The target was the lipoprotein LpqN from Streptomycetaceae.

Target sequence: MNPKAAKPQCQPFADLEDLSGAAAPKAVTHLALESKETPGTIHSVSLALLPGDNAAKALEAARKALPSCGDFAETTDDPAPEESSTVEYALTGGAGYDLGDDALSLAFGTDGLYSIVVTVVRVGPVLVRGMSVNVFGPPPAAIPEAVMKAQVDKVAAITRPAH

Starting nanobody, numbered sequentially like the target: EVQLQASGGGFVQPGGSLRLSCAASGYTSDIRFDGWFRQAPGKEREFVSAISASSSGDTYYADSVKGRFTISRDNSKNTVYLQMNSLRAEDTATYYCAPYEILLRGSRLVVIFYWGQGTQVTVSS

A model of the two together, with the target as the first chain:
């Protein structure tokens, strides 16, 4: 299990940051892209299929926890070489894109070094998560809605009844 | 192991120039950028400039330094340079070189900085 929030009530945000460790996902895929529109920004898209209603529970838990997690620290038990084992974030959140069954947007800011913007869309049991990371000052724009829509549409097509 | 050696700081009058350099060894293929940052007393560390490790070699500048500073890289020496022209008092700071990488660890994007020692730049009459 990696990472862990310092305050247990903030664990939903650590779980959304590291989908491979959260809610026992059945399948996870990743893609990373350098943004042409926002120089120096790296985007990542992850798809996670979660058992039961865990995808819905993940978004609900994050939304409920957000008012009490404006400062958010997390610890990693297997850091990469030169990675800090503990990171502190300023966390804000809001509505995500109008896509899929439910959506959430999060911004994780560090003290002057980098920022992460996360946008999550749920399609049934699947979380489609876009991440953006930028080192060049202000928080990056979220991964473009068109990119998220393309992934959401692919997931929806797979989940339609075959005839 | 990444090892960094920065040099080129000093004292200069307003309008003057300095050239910083940062020699590095032990780079991994995952380094995305070579960056320069600075910190003035009582202020947060701030981004100054970066050059992409990709074949495009794209360069990036903070608004406060655009048109005055130029970043470049000599791949044969594994060295990054920051040419600072038209220096102003507000450029006074400790300057740090920091290559950084962005890694996928599972599904997390992790930013890892390799900080060099700072070099002092002082711009004063």
């Amino acid at each position: 299990m990696n990472p862990k929030a310092a305050k247990p009530q903030c664990q939903p945000f650590a779980d959304l940051e590291d989908l491979s460790g959260a809610a026992a996902p059945k399948a996870v895929t990743h893609l990373a892209l350098e943004s042409k529109e926002t120089p120096g920004t790296i985007h990542s898209v992850s798809l996670a299929l979660l058992p039961g209603d865990n995808a819905a529970k993940a978004l609900e838990a994050a939304r409920k926890a957000l008012p009490s997690c404006g400062d958010f620290a997390e610890t990693t038990d297997d850091p990469a070489p030169e990675e800090s084992s503990t990171v502190e974030y300023a966390l804000t959140g809001g509505a995500g894109y109008d896509l899929g069954d439910d959506a959430l947007s999060l911004a994780f800011g560090t003290d002057g070094l980098y920022s992460i913007v996360v946008t999550v869309v749920r399609v049934g049991p699947v979380l489609v998560r876009g991440m953006s990371v930028n080192v060049f000052g202000p928080p990056p724009a979220a991964i473009p809605e068109a990119v998220m829509k393309a992934q959401v549409d692919k997931v929806a097509a797979i989940t339609r009844p075959a005839h | 192991e990444v090892q960094l050696q920065a040099s080129g700081g000093g004292f200069v009058q307003p309008g003057g120039s300095l050239r910083l350099s940062c020699a590095a060894s032990g780079y991994t293929s995952d380094i995305r950028f070579d960056g320069w940052f600075r910190q003035a007393p009582g202020k947060e560390r701030e981004f100054v400039s970066a050059i992409s490790a990709s074949s495009s070699g794209d360069t990036y500048y903070a608004d406060s330094v655009k048109g005055r500073f130029t970043i470049s890289r000599d791949n044969s020496k594994n060295t990054v340079y920051l040419q600072m022209n038209s220096l102003r008092a507000e450029d006074t700071a400790t300057y740090y070189c920091a290559p950084y990488e962005i890694l996928l660890r599972g599904s997390r994007l992790v930013v890892i900085f390799y900080w060099g020692q700072g070099t002092q730049v002082t711009v004063s009459s």

Nothing was measured, and all structures and effects on binding are model predictions.

Round 1 made S107->T + V111->Y in CDR3. S107 had hydrogen-bonded to target D18, L19 and R129, and V111 had rested against target Y114. For this variant, the predicted strength of binding shrank sharply. No reliable placement on the target emerged. The branched threonine or the much larger tyrosine may have crowded its site, but their effects could not be separated.

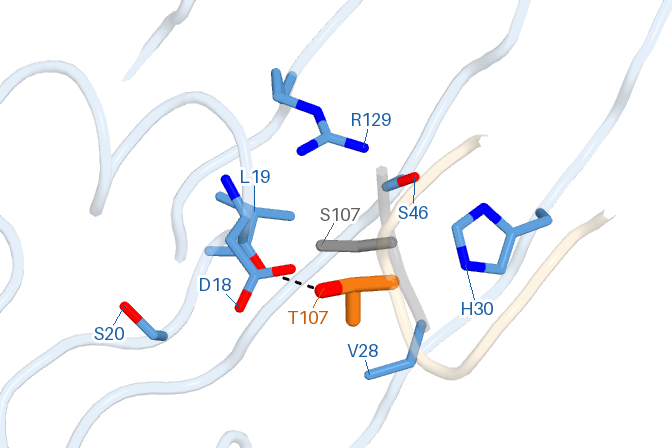
S107->T near target D18, L19 and R129, with the old side chain gray, the new one orange and target residues blue. Here and below, any dashes link polar atoms that lie close in one sampled model; the text counts only contacts that most of the models share.

Round 2 made R108->A + L109->Q + I112->F in CDR3. R108 had lain against target P3, E17 and D18 and formed a salt bridge with E83. L109 had touched target S44, M131 and V133, and I112 target E82 and E83. The computed consequence was far worse binding. The complex again could not be modelled with confidence, perhaps because a charge pair and a nonpolar contact were disturbed together.

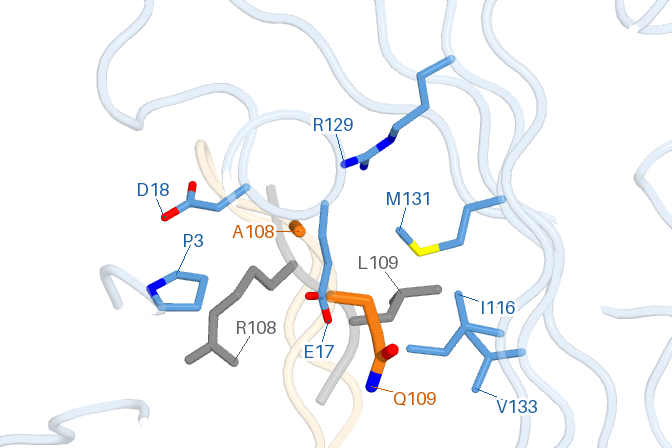
R108->A + L109->Q near target E17, D18, M131 and V133.

Round 3 made F33->H in CDR1, where the phenylalanine had touched target G40 and F136. Following this change, the binder was predicted to bind about as strongly as before, and the starting design remained the incumbent. H33 made no lasting contact, which suggested that the original ring contributed little.

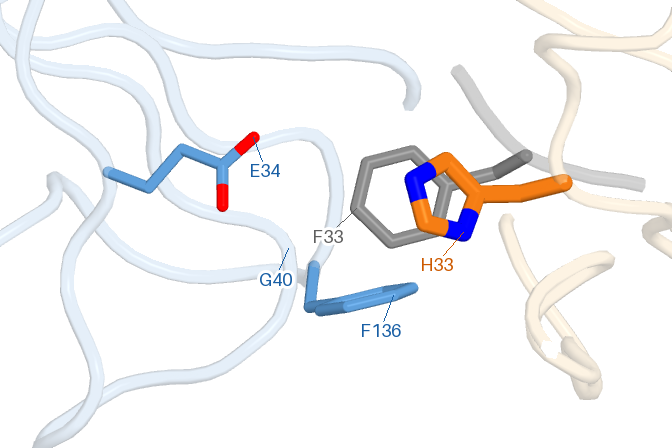
F33->H near target G40 and F136.

Round 4 made S107->N, replacing the serine that bonded to target D18 and the backbones of L19 and R129. With this change, modelled recognition of the target improved, and the variant became the incumbent. N107 kept the L19 and R129 bonds, lay against L19 and H30, and hydrogen-bonded to H30. Binder G106 lost its own bond to H30, while binder R108 gained a salt bridge with target D18. The longer amide probably filled this polar site better than the hydroxyl had.

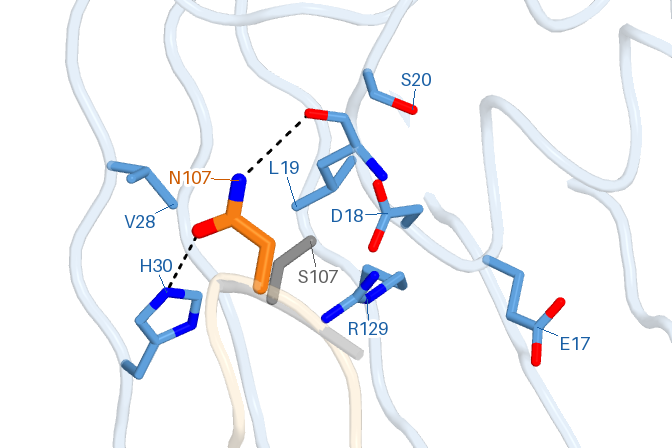
S107->N near target D18, L19, H30 and R129.

Round 5 made Y100->I + L104->R in CDR3. Y100 had rested on target V135 and F136, and L104 on target H30. Carrying both changes, the modelled complex appeared more stable than the incumbent, which it replaced. I100 kept the same nonpolar partners, and R104 added a hydrogen bond to target S44 while staying against H30. Binder F33 also reached target V135, although binder R105 lost contact with target P79 and E83. A better fit of the smaller isoleucine or the new bond could have been responsible.

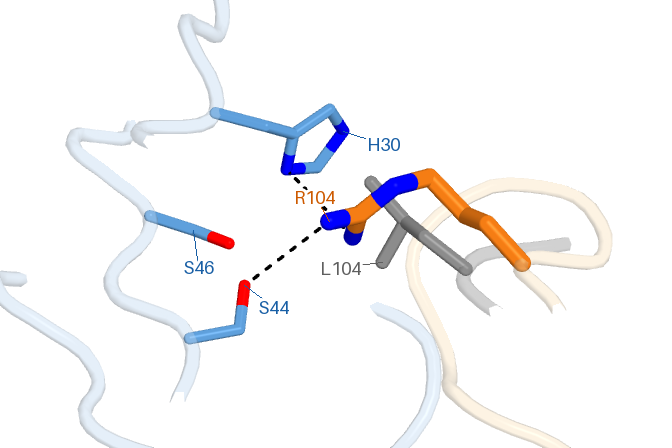
L104->R near target H30, S44 and S46.

Round 6 made S54->P in CDR2 together with R108->S + L109->R. S54 had no stable partner. R108 had formed salt bridges with target D18 and E83, hydrogen-bonded to T76 and touched E17, and L109 had lain against target M131 and V133. Predicted binding strength fell steeply for this variant, and the binder shifted on the target. S108 reached only E17 and D18, R109 kept only M131, and P54 remained free. Removing a positive charge from an acidic site and adding one to a nonpolar patch were both plausible causes.

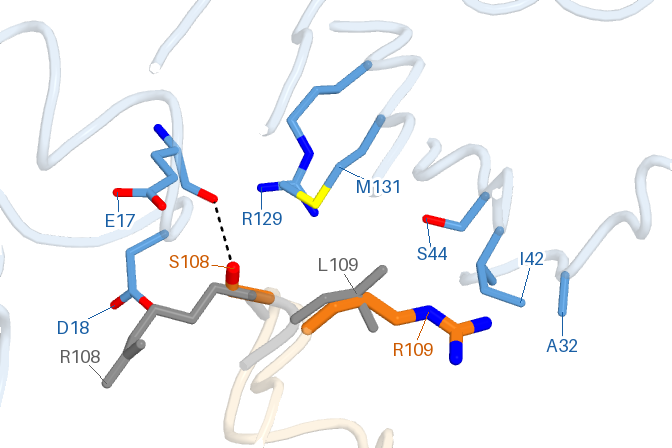
R108->S + L109->R near target E17, D18 and M131.

Round 7 made R108->I alone, replacing the arginine that linked target E17, D18, T76 and E83. The predicted effect was a large loss of binding. I108 touched target D18 and M131 but could form no salt bridge or side-chain hydrogen bond. Nearby, binder R105 lost its bond to the target D78 backbone, and binder L109 left target V133. This single change suggested that the acidic site needed a long, positively charged side chain.

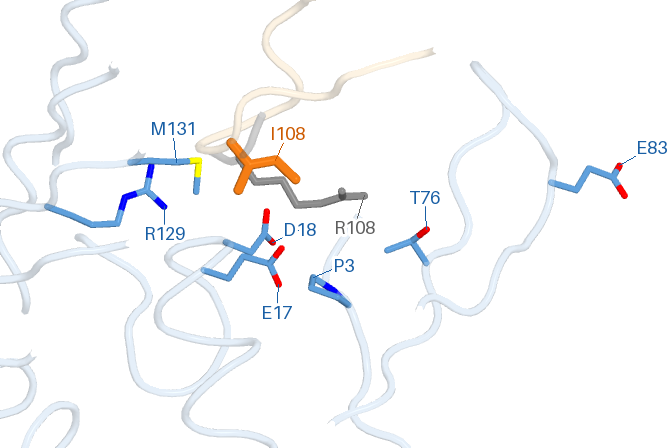
R108->I near target E17, D18, T76 and E83.

Round 8 made R105->P in CDR3. The arginine had engaged target D78 through a salt bridge and a hydrogen bond to its backbone, and had touched A80. Afterwards, the binder was expected to bind more weakly. P105 merely rested against D78, and binder N107 lost its bond to the target L19 backbone. Proline carries neither a charge nor a hydrogen-bond donor, and its rigid ring may also have bent the loop.

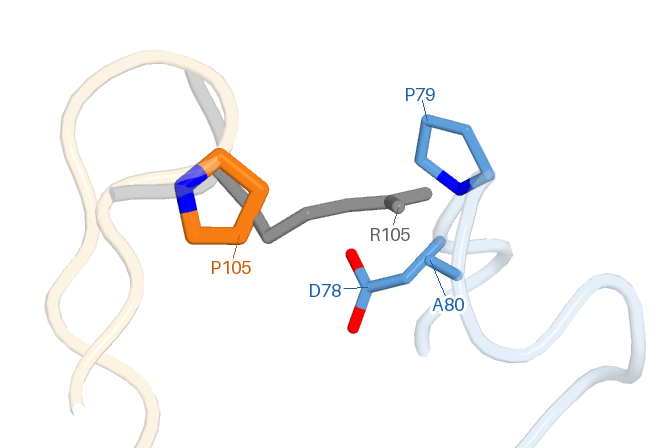
R105->P near target D78, P79 and A80.

Round 9 made I102->Y in CDR3, where the isoleucine had lain against target I42 and V133. Recognition of the target deteriorated in the prediction. Yet Y102 kept both partners, reached target V135 and hydrogen-bonded to the backbone of G40. The contacts did not explain the loss, although the ring may have been too bulky for this spot.

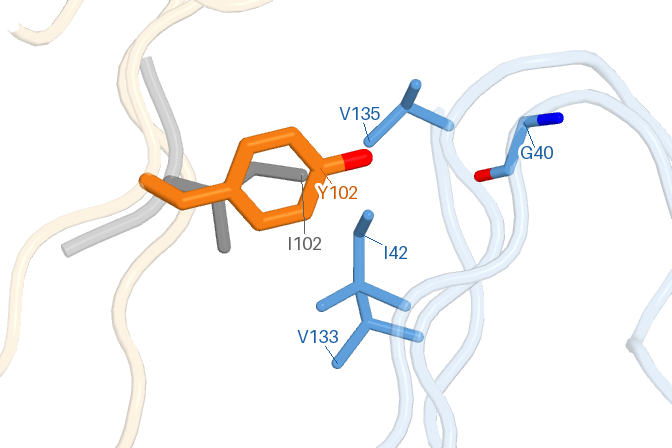
I102->Y near target G40, I42, V133 and V135.

Round 10 made F33->Y + V111->P + F113->Y. F33 had touched target G40, V135 and F136, V111 target Y114 and V133, and F113 target L113 and Y114. The computed complex appeared more stable than the incumbent, and all three changes were carried forward. Y33 kept its partners, and P111 added target V135. Binder Y113 gave up target Y114 but lay against L113 and V135 and hydrogen-bonded to their backbones. Binder I102 also reached V135, and binder R105 regained its salt bridge with target E83. The new bonds and closer packing around V135 offered a likely explanation, though no change was tested alone.

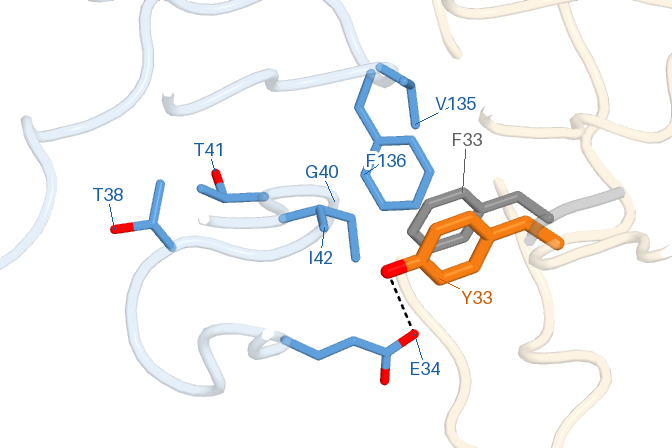
F33->Y near target G40, V135 and F136.

Round 11 made S29->P + S52->A + L103->V, in CDR1, CDR2 and CDR3 respectively. Neither serine had a stable partner, and L103 had only grazed target A80. The predicted strength of binding persisted, and the incumbent was retained. None of the new residues engaged the target, consistent with peripheral positions. Binder R108 and I112 lost contact with target E83 at no evident cost.

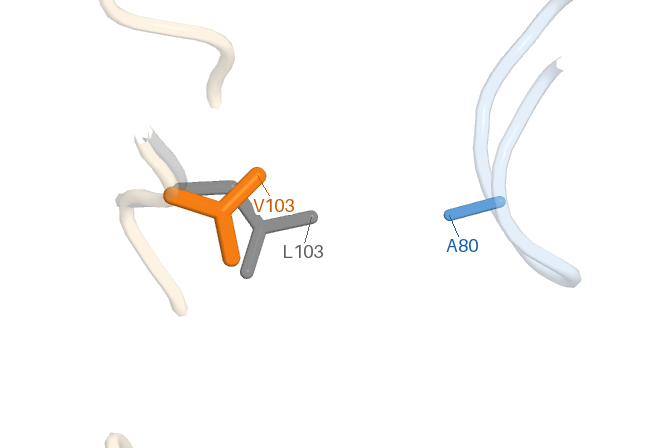
L103->V near target A80.

Round 12 made S54->D, at a CDR2 position without steady target contact. Binding held in the model, and the incumbent stayed. D54 likewise found no partner, so its charge presumably faced solvent.

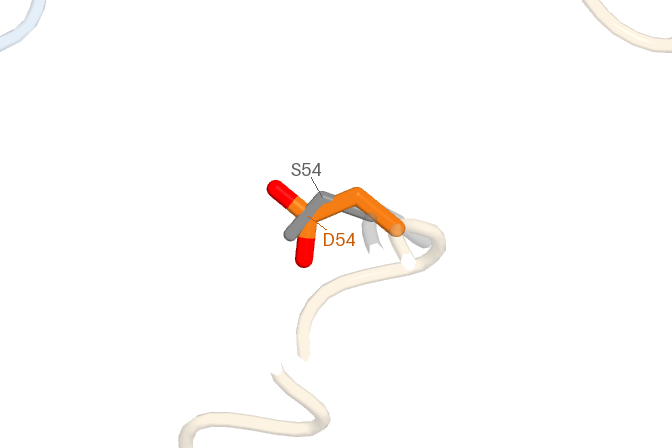
S54->D, with no target residue close enough to be drawn.

Round 13 made I102->V, shortening a side chain that touched target I42 and V135. The binder was predicted to bind about as strongly as before, and the change was not adopted. V102 kept only I42. Together with round 9, this suggested that the site tolerated a smaller aliphatic residue more readily than a large ring.

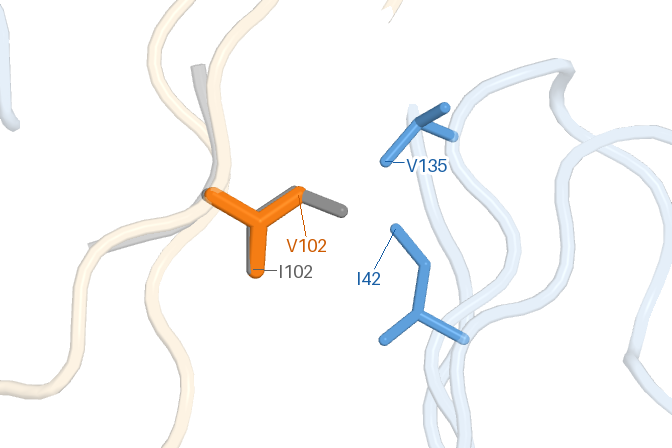
I102->V near target I42 and V135.

Round 14 made S54->D + R104->L + I112->L. S54 had been free, R104 had hydrogen-bonded to target H30 and S44, and I112 had touched target E82 and E83. Modelled recognition continued essentially unaltered, leaving the incumbent in place. L104 lay against H30 without hydrogen bonds, L112 kept only E83, and D54 approached the like-charged target E34. The R104 bonds thus seemed dispensable here, which cast doubt on them as the source of the gain in round 5.

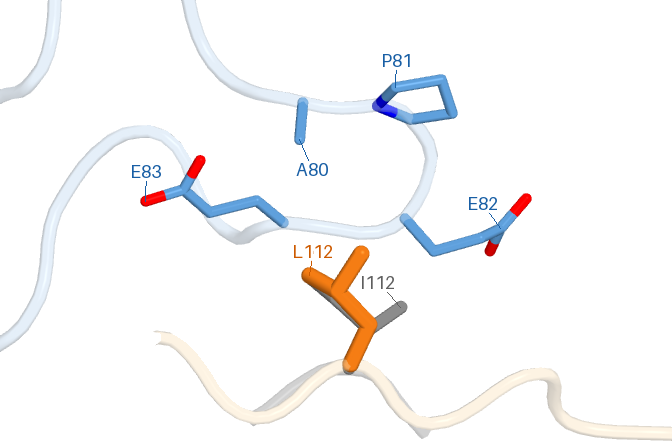
I112->L near target E82 and E83.

Round 15 made N107->H + L109->Y + Y113->L. N107 had bonded to the backbones of target D18 and R129, L109 had touched target S44, M131 and V133, and Y113 had bonded to the backbones of target L113 and V135. The predicted complex appeared far less stable than the incumbent. H107 exchanged the D18 bond for one to target H30, and Y109 lay against target I42 and S44, away from M131 and V133. The new leucine at binder position 113 only brushed target E82. Lost backbone bonds and displaced nonpolar packing may both have contributed.

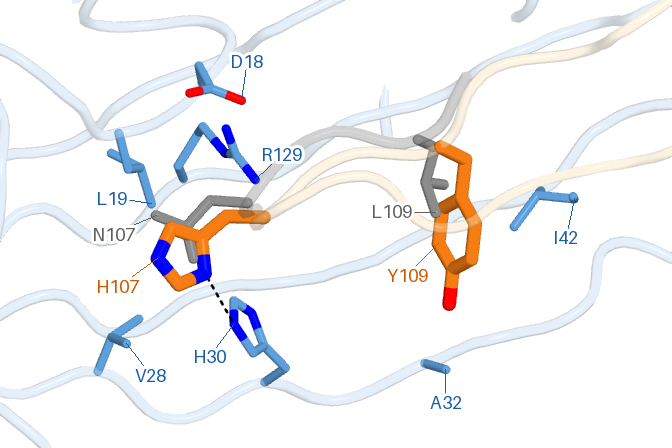
N107->H + L109->Y near target D18, L19, H30 and I42.

Round 16 made I102->W + R105->L + V110->A. I102 had touched target I42 and V135, R105 had bonded to the target D78 backbone and paired with E83, and V110 had rested against E83. For this variant, computed binding strength declined. W102 added target V133, but L105 only skimmed target D18, A110 had no stable partner, and binder R108 lost target E17 and E83. The result agreed with the earlier costs of a ring at 102 and of removing R105, without distinguishing between them.

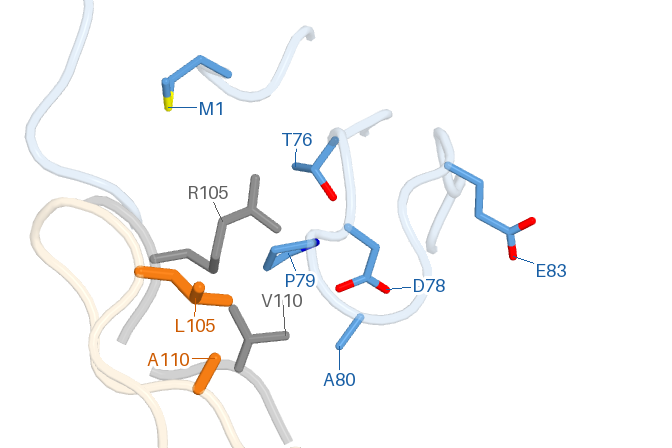
R105->L + V110->A near target D78, A80 and E83.

Round 17 made S54->D + E101->A, in CDR2 and CDR3, where neither original residue had a lasting target contact. Predicted binding held, and the incumbent was kept. Both new residues stayed clear of the target. Binder R105 lost its salt bridge with target E83, suggesting that this pairing was not essential.

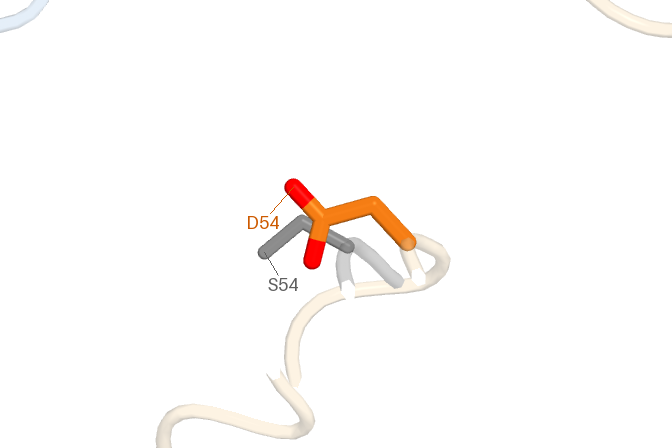
S54->D, with no target residue near enough to be shown.

The best design overall came from round 10 and carried F33->Y + Y100->I + L104->R + S107->N + V111->P + F113->Y. Its interface was modelled with confidence, and it was predicted to bind far better than the starting nanobody.

Final sequence: EVQLQASGGGFVQPGGSLRLSCAASGYTSDIRYDGWFRQAPGKEREFVSAISASSSGDTYYADSVKGRFTISRDNSKNTVYLQMNSLRAEDTATYYCAPIEILRRGNRLVPIYYWGQGTQVTVSS

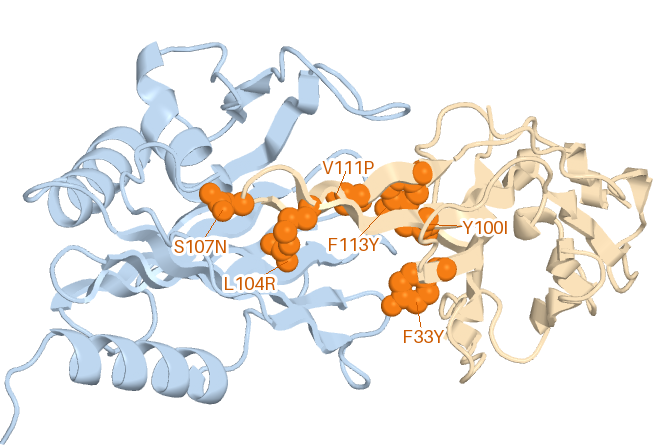
The final complex, with the target pale blue, the binder pale orange and side chains that differ from the start as orange spheres.

The predictions favored a CDR3 that served both the polar and the nonpolar parts of LpqN. On the polar side, they favored arginine at binder position 108 among target E17, D18 and E83, arginine at 105 reaching target D78, and asparagine at 107 beside target D18, L19 and R129. On the nonpolar side, they favored leucine at 109 against target M131 and V133, and isoleucine or valine at 102 against target I42. I100, P111, Y33 and the backbone-bonding Y113 of the binder surrounded target V135, although each was supported only in combination. Binder positions 29, 52, 54, 101 and 103 tolerated the changes tried, apart from an inconclusive proline at 54, and 104 and 112 accepted leucine. The predictions argued against replacing R105 or R108 with uncharged residues and against large rings at 102. Less certainly, because other changes accompanied them, they also disfavored polar or bulky residues at 109 and the loss of tyrosine at 113.